# Reading an antibody interface with a winged helix-turn-helix protein

The target is a winged helix-turn-helix domain-containing protein: MAGNIDPAPLPRNDVRRIYDLIAHSPTPLTLEQVTAQCPQYAPGQVYWACGTMVRQAIIRPQPAARSDRANPDPGFDVLLPFEENYIGWEDAK

The starting binder is an antibody Fv: VH: QVQLQESGPGLVAPSQSLSITCTVSGFSLKNSILNWVRQPPGKGLEWLGMIVLRRYEYYNSALKSRLSISKDNSKSQVFLKMNSLHTDDTARYYCARLLKLDSDYWGQGTTLTVSS VL: DIVLTQSPASLSASVGETVTITCRASGNVYNNLAWYQQKQGKSPQLLVYYNSMLADGVPSRFSGSGSGTQYSLKINSLQPEDFGSYYCQHEFLWTDTFGGGTKLEIK

Co-folded model of the target and the binder:
Amino acid sequence: MAGNIDPAPLPRNDVRRIYDLIAHSPTPLTLEQVTAQCPQYAPGQVYWACGTMVRQAIIRPQPAARSDRANPDPGFDVLLPFEENYIGWEDAK
Amino acid sequence: QVQLQESGPGLVAPSQSLSITCTVSGFSLKNSILNWVRQPPGKGLEWLGMIVLRRYEYYNSALKSRLSISKDNSKSQVFLKMNSLHTDDTARYYCARLLKLDSDYWGQGTTLTVSS
Amino acid sequence: DIVLTQSPASLSASVGETVTITCRASGNVYNNLAWYQQKQGKSPQLLVYYNSMLADGVPSRFSGSGSGTQYSLKINSLQPEDFGSYYCQHEFLWTDTFGGGTKLEIK
């Protein structure tokens, strides 16, 4: 049923929950792992939130290494604190 | 008022390198994401890459080996460099803010012709 | 890498008609799909983002819909200013891609 509902992009507090999940994980989470641990959100919303944080340099996909070619879904590194760096769609207005 | 303006060489010979500058105003480049997109004559749009905050760069995988994007926040400029030009690289080159959610801004584009 | 295939490649229509343009993705894009309009000689402009969200200033006669791998842009009651080219675009984490475009011409 994902994609049959047209959910809006996530508001700031929900993106923060996703950030916190990533930042507090003992190992870098992949997008699939983040999505699986956020069943309250549609997968597209999680993709959008992670992509937005990547574009804002708050998180990044771990750099490719030879072992990463066997795993095309890299985990996320956290680069910056969320509160002072995230700009949401409702904040840009 | 947000403005983006591309400037480049216009005409370049094959095998040489391209350098195009995007000059921005009306917003802080330091806190913004800029994209490069090109359009060959009579053809569609092709995303080339972007530079995000803190100078992280992401590229179209087919072109990655020939592309470099950089910026100078103090001059409000973003640069596109492309090496080993082919006649197929003839296109209008745009810089754009594509990642602002409910609005975007595009430059007028600058034409590059690659011809011997 | 996601490939976006638009259809039709070109379309002729009269003012007042309703048209639908489609975009097929090679894999699920989970509503992370946008539509752009480009009038001849002009820069592209965002119409729709995240499948169905209208960009600022876009008339309500434009609407986006779809899910999974199949998406559509519908234009109700075409106006003279609607003729031009239309592109779907997919935003994914650290890459973007455009569809091949659909040229909408006056019949």

The site spans a helical stretch of the target containing Y47, W48 and R55, plus neighboring strands and loops, including P7 to P9 and the region around W89. Initially, R55 lies between the antibody chains, forming a salt bridge with light-chain D96. Numbering is sequential within each chain, not a standard antibody scheme.

All structures here are predicted, and the binding outcomes are computed from them rather than measured.

## 1. CDR-H2, CDR-H3, CDR-L1 and CDR-L3

Heavy-chain V to T at position 52 and L to E at 98 accompany light-chain N to M at 32 and E to N at 91. This variant is expected to enhance affinity and becomes the running best.

Heavy-chain E98 adds a salt bridge to target R55, while T52 stays against that arginine. Light-chain N91 hydrogen-bonds to R55 through the backbone, and M32 trades a hydrogen bond with target G44 for packing against Y47 and W48. Both charge pairing and methionine's fit against aromatic rings could help, but the pose shifts and no substitution is isolated.

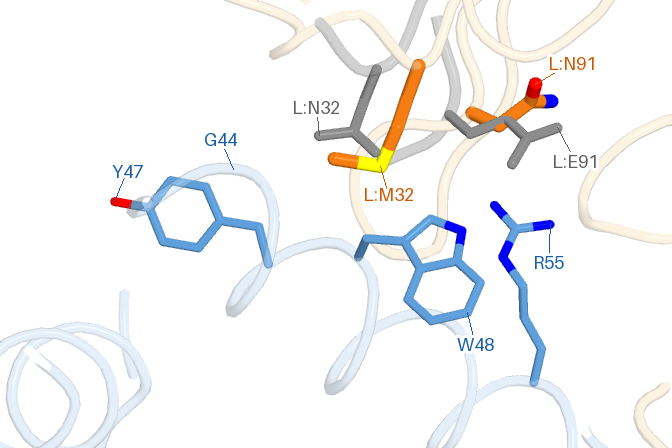
Light-chain N to M at 32 and E to N at 91, with old side chains gray, new ones orange, and target G44, Y47, W48 and R55 blue. These views use one predicted model apiece and draw its polar contacts as dashes; the text follows the consensus of the predictions, so the two can differ.

## 2. CDR-H2, CDR-H3 and CDR-L3

Heavy-chain T to Y at position 52, L to F at 53 and R to Y at 97 join light-chain D to K at 96. The combination is predicted to be strongly deleterious.

No reliable binding pose emerges. Lysine replaces an acidic partner of target R55 with a like charge, and the new rings may crowd R55 and Q56.

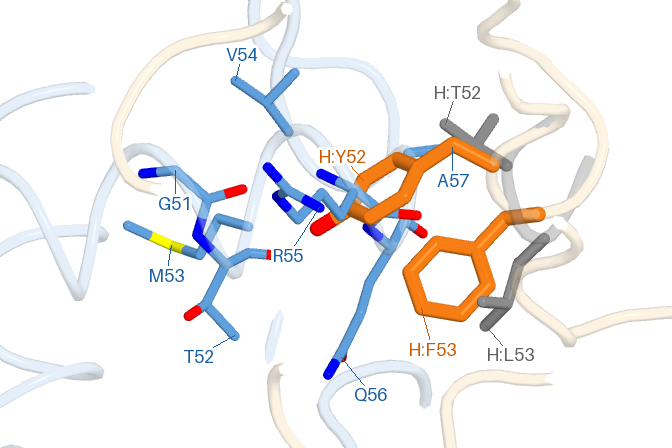
Heavy-chain T to Y at 52 and L to F at 53, overlaid on the earlier pose near target R55 and Q56.

## 3. CDR-H3

Heavy-chain K to E at position 100 is expected to reduce affinity sharply.

The lysine rests against target W89 and A92; glutamate touches W48 and W89 and hydrogen-bonds to the W89 backbone. These contacts hardly explain the loss. Possibly a carboxylate is costly to bury beside tryptophans.

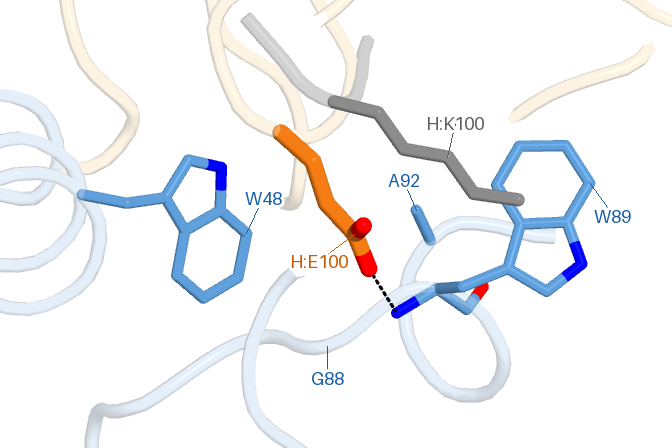
Heavy-chain K to E at 100, with target W48, G88, W89 and A92.

## 4. CDR-L1, CDR-L2 and CDR-L3

The light chain takes Y to F at position 30, M to L at 32, N to Y at 51 and D to W at 96. Predicted affinity falls.

Light-chain F30 and L32 keep the packing against the target's aromatic rings, and position 51 stays out of steady contact. W96 only grazes target R55, making the lost salt bridge a plausible cause.

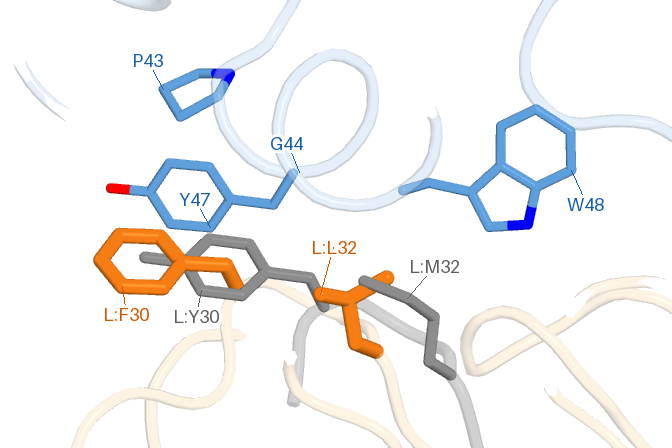
Light-chain M to L at 32 and Y to F at 30, with target P43, G44, Y47 and W48.

## 5. CDR-L1

Light-chain Y to R at position 30 is predicted to be highly deleterious.

Arginine keeps contact with target Y47 and gains a salt bridge to E32, but leaves G44. The pose shifts, pulling heavy-chain T52 off target R55 and Y58 off V54 and P61. A new ion pair apparently cannot replace the ring's fit.

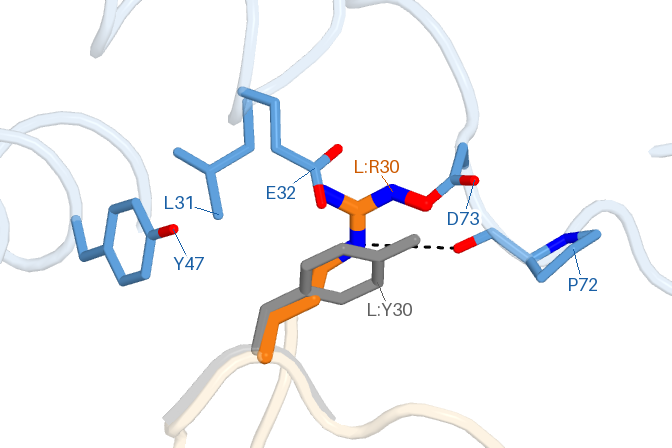
Light-chain Y to R at 30 near target E32 and Y47, with the old binder overlaid on the new pose.

## 6. CDR-H2

For heavy-chain Y to F at position 56, the prediction is neutral, and the running best stands.

Phenylalanine preserves the packing against target R60 and L79 and adds A57. The tyrosine hydroxyl therefore seems dispensable.

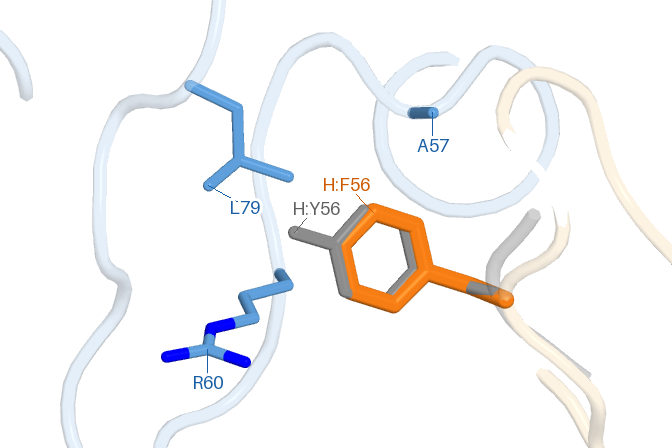
Heavy-chain Y to F at 56, with target A57, R60 and L79.

## 7. CDR-H2, CDR-L3 and framework

Heavy-chain Y to W at position 56 comes with light-chain Y to I at 49, N to Q at 91 and F to I at 92. A large drop in affinity is expected.

Heavy-chain W56 and light-chain I92 retain their partners. However, light-chain I49, in the framework, scarcely reaches target W89, and Q91 loses the backbone hydrogen bond to R55. Either loss could contribute.

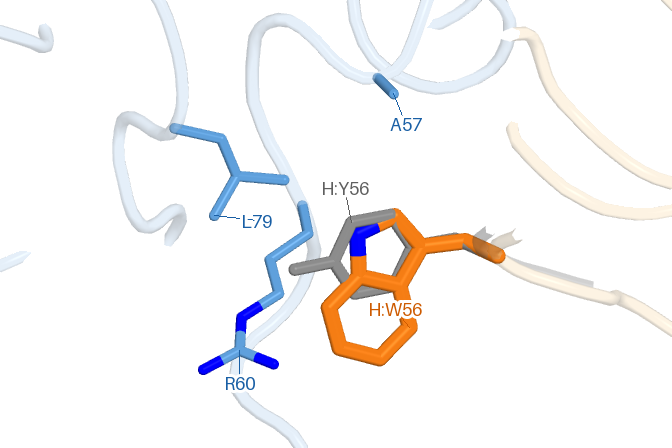
Heavy-chain Y to W at 56, with target A57, R60 and L79.

## 8. CDR-L2 and CDR-L3

Light-chain Y to V at position 50, N to Y at 51, L to Q at 93 and D to Y at 96 are together expected to reduce affinity greatly.

The model finds no dependable pose. Previously, light-chain Y50 lay against target P9 and W48, L93 against L31 and Y47, and D96 paired with R55. Altering these supports together may leave too little to orient the antibody.

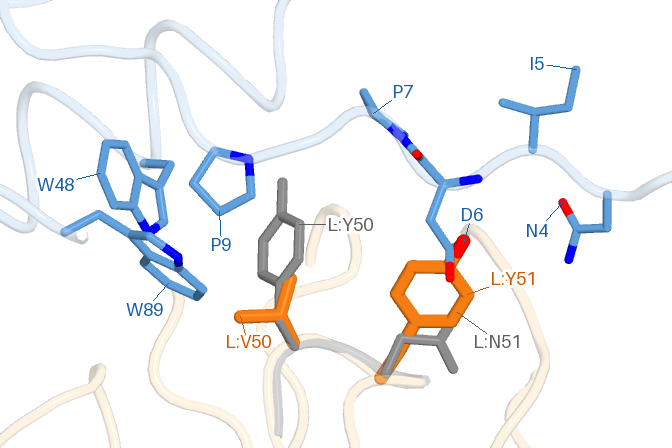
Light-chain Y to V at 50 and N to Y at 51, overlaid on the earlier pose near target P7, P9 and W48.

## 9. CDR-H2, CDR-H3 and CDR-L3

This variant combines heavy-chain Y to W at position 58, Y to F at 59 and L to R at 99 with light-chain D to Y at 96. It is predicted to be severely deleterious.

Heavy-chain W58 keeps target V54 and P61, F59 makes no steady contact, and R99 adds a hydrogen bond to the A92 backbone. Around target R55, light-chain Y96 offers a hydrogen bond in place of a salt bridge, and heavy-chain E98 loses its packing. Poorer support for that arginine may outweigh the gains.

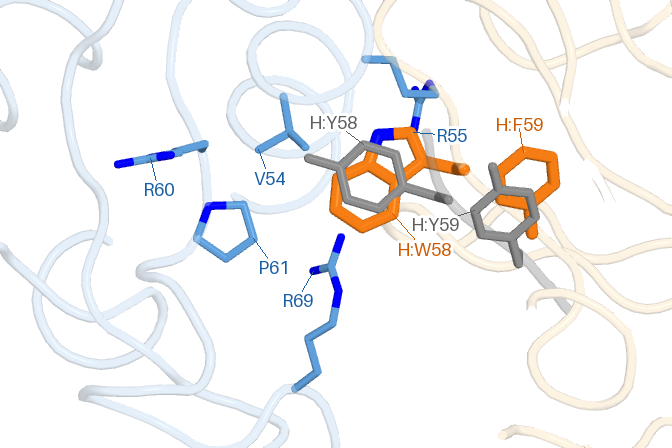
Heavy-chain Y to W at 58 and Y to F at 59, with target V54, R55, R60 and P61.

## 10. CDR-H2, CDR-H3 and CDR-L2

Heavy-chain Y to F at position 56 and L to V at 101 accompany light-chain Y to R at 50 and S to G at 52. Affinity is expected to decline.

In a shifted pose, heavy-chain V101 leaves target R55 for W89, and F56 disengages. Light-chain R50 keeps target W48 but loses P7 and P9. Since F56 alone is predicted to be neutral, the other substitutions are likelier causes.

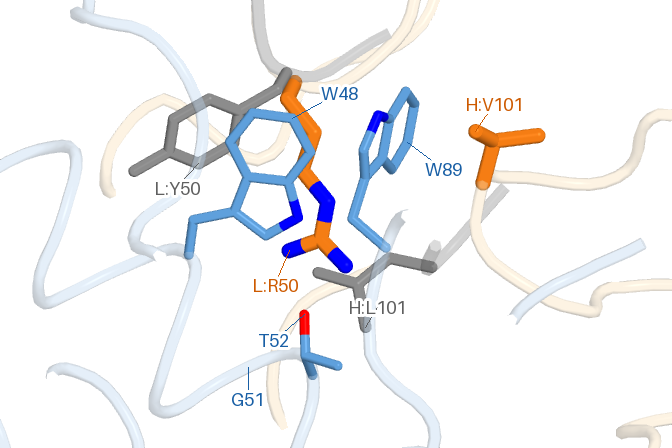
Light-chain Y to R at 50 and heavy-chain L to V at 101 near target W48 and W89, with the old binder overlaid on the new pose.

## 11. CDR-L3

Light-chain L to S at position 93 is predicted to be deleterious.

The backbone hydrogen bond to target R55 survives, but packing against L31 and Y47 disappears and the pose moves. Serine is probably too small and polar to fill leucine's place.

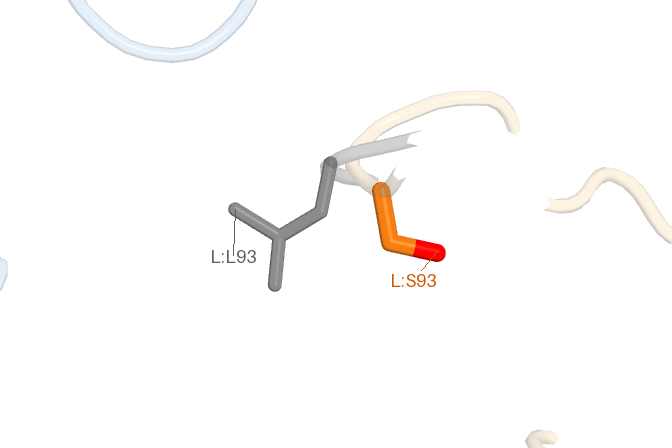
Light-chain L to S at 93, with the old binder overlaid on the new pose and no target residue near enough to draw.

## 12. CDR-H3

Heavy-chain L to M at position 101 is expected to enhance affinity, giving a new running best.

Leucine touches target R55; methionine also reaches W48, G51 and T52. Its flexible, unbranched chain likely follows the helix surface better, settling where glycine leaves room.

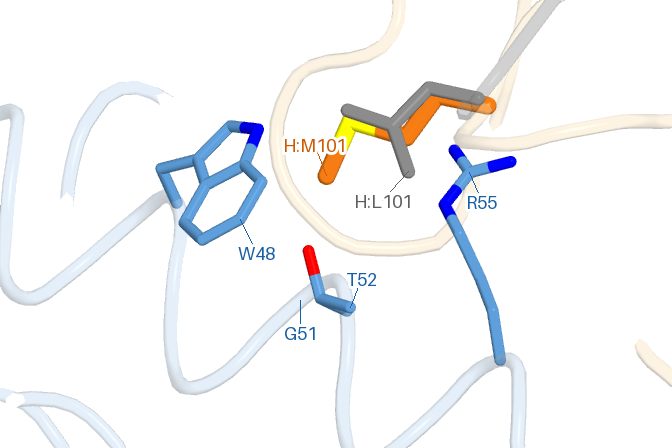
Heavy-chain L to M at 101, with target W48, G51, T52 and R55.

## 13. CDR-H2, CDR-H3 and CDR-L2

Heavy-chain Y to V at position 58, K to V at 100 and M to S at 101 join light-chain M to F at 53. Predicted affinity drops steeply.

The pose shifts. Heavy-chain V58 loses target V54 and P61, V100 loses W89, and S101 leaves the helix for W89. Light-chain F53 gains target A8 and P9, apparently too little to offset the shortened side chains.

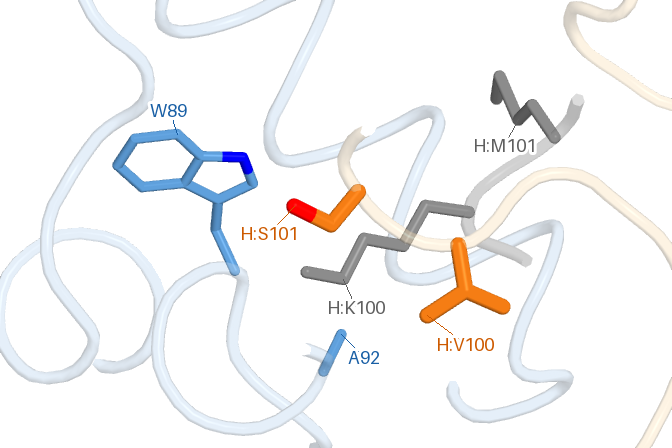
Heavy-chain M to S at 101 and K to V at 100 near target W89 and A92, with the old binder overlaid on the new pose.

## 14. CDR-L1, CDR-L2, CDR-L3 and framework

The light chain takes Y to D at position 30, Y to K at 49, Y to L at 50 and N to W at 91. The predicted effect is strongly deleterious.

The tyrosine replacements lose contact with target Y47, W89 and W48, respectively. Light-chain W91 does nestle against W48, G51 and R55, but this seemingly cannot make up for the lost aromatic packing.

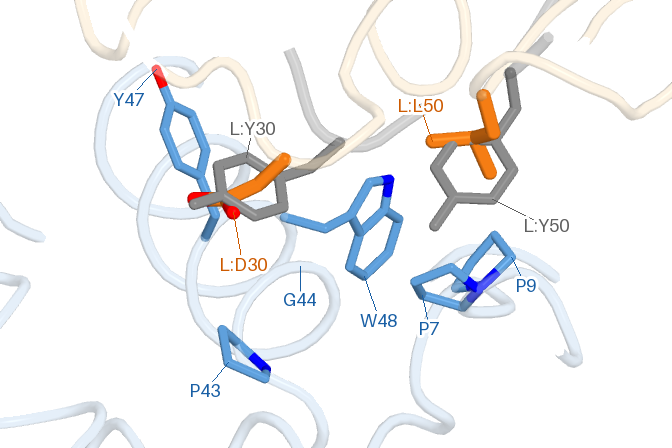
Light-chain Y to L at 50 and Y to D at 30, with target P9, G44, Y47 and W48.

## 15. CDR-H2, CDR-H3 and CDR-L3

Heavy-chain T to W at position 52 and M to L at 101 come with light-chain N to G at 91 and L to I at 93. These substitutions are expected to reduce affinity substantially.

Heavy-chain W52 leaves target R55, and L101 gives up target T52. Light-chain G91 and I93 lose their backbone hydrogen bonds to R55. In the altered pose, I93 takes over target V54 and P61 from heavy-chain Y58. The bulky tryptophan may drive this rearrangement, though it is not tested alone.

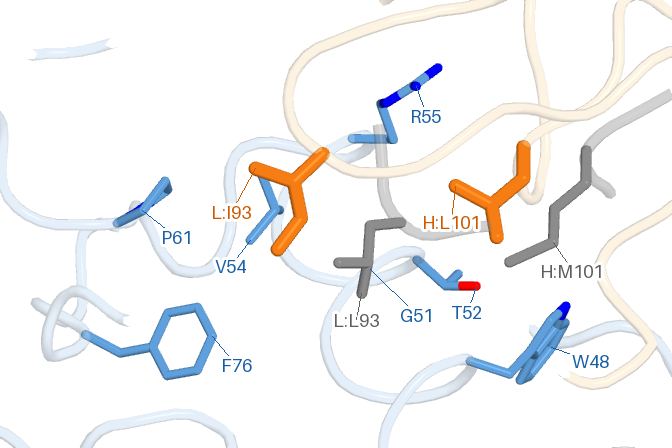
Heavy-chain M to L at 101 and light-chain L to I at 93, with target W48, V54, R55 and P61.

## 16. CDR-H1, CDR-H3, CDR-L2 and CDR-L3

Heavy-chain S to Y at position 32 and K to L at 100 accompany light-chain M to R at 53 and F to G at 92. The variant is predicted to be beneficial and becomes the running best.

Heavy-chain L100 fits against target W48, G88 and W89, a surface suited to a nonpolar side chain, while Y32 only brushes A92. Light-chain R53 gains target A8 and P9. G92 gives up Y47 but forms a backbone hydrogen bond to R55, as those from light-chain N91 and L93 disappear. The credit cannot be divided among the substitutions.

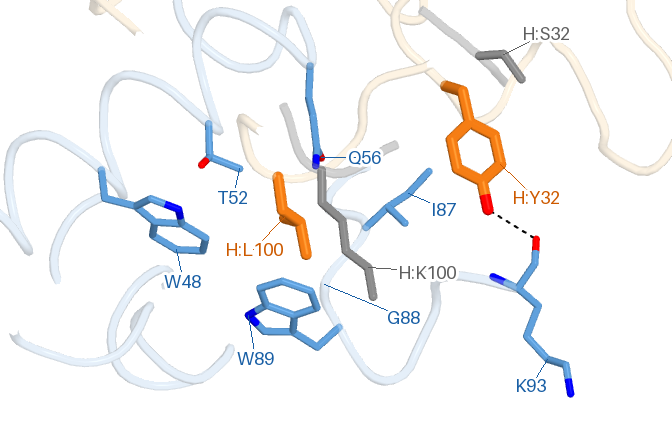
Heavy-chain K to L at 100 and S to Y at 32, with target W48, G88 and W89.

## The resulting design

The overall best carries the substitutions of variants 1, 12 and 16: VH: QVQLQESGPGLVAPSQSLSITCTVSGFSLKNYILNWVRQPPGKGLEWLGMITLRRYEYYNSALKSRLSISKDNSKSQVFLKMNSLHTDDTARYYCARELLMDSDYWGQGTTLTVSS VL: DIVLTQSPASLSASVGETVTITCRASGNVYNMLAWYQQKQGKSPQLLVYYNSRLADGVPSRFSGSGSGTQYSLKINSLQPEDFGSYYCQHNGLWTDTFGGGTKLEIK

Its modelled interface is confident, and its predicted affinity is far above that of the starting antibody.

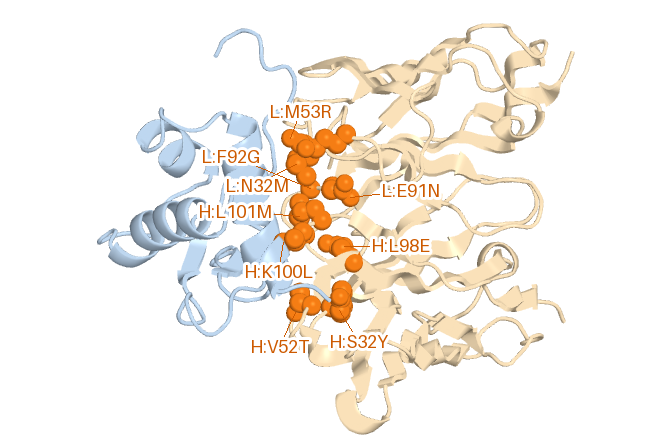
The final complex, with the target pale blue, the binder pale orange and side chains that differ from the start as orange spheres.

## What this target wants

The predictions favor surrounding target R55 with acidic side chains at heavy-chain 98 and light-chain 96, supported by CDR-L3 backbone hydrogen bonds. Every variant replacing light-chain D96 fares worse, although none changes it alone.

Around target Y47, W48 and W89, they favor nonpolar packing: methionine at heavy-chain 101 and light-chain 32, leucine at heavy-chain 100 and light-chain 93, and tyrosine at light-chain 30, 49 and 50. Rings at heavy-chain 56 and 58 cover target R60, L79, V54 and P61, with phenylalanine serving as well as tyrosine at 56.

Single substitutions argue against glutamate at heavy-chain 100, arginine at light-chain 30 and serine at light-chain 93. Combined ones caution, less firmly, against bulky rings at heavy-chain 52 and short side chains at heavy-chain 101. An added hydrogen bond or salt bridge does not by itself ensure better predicted binding.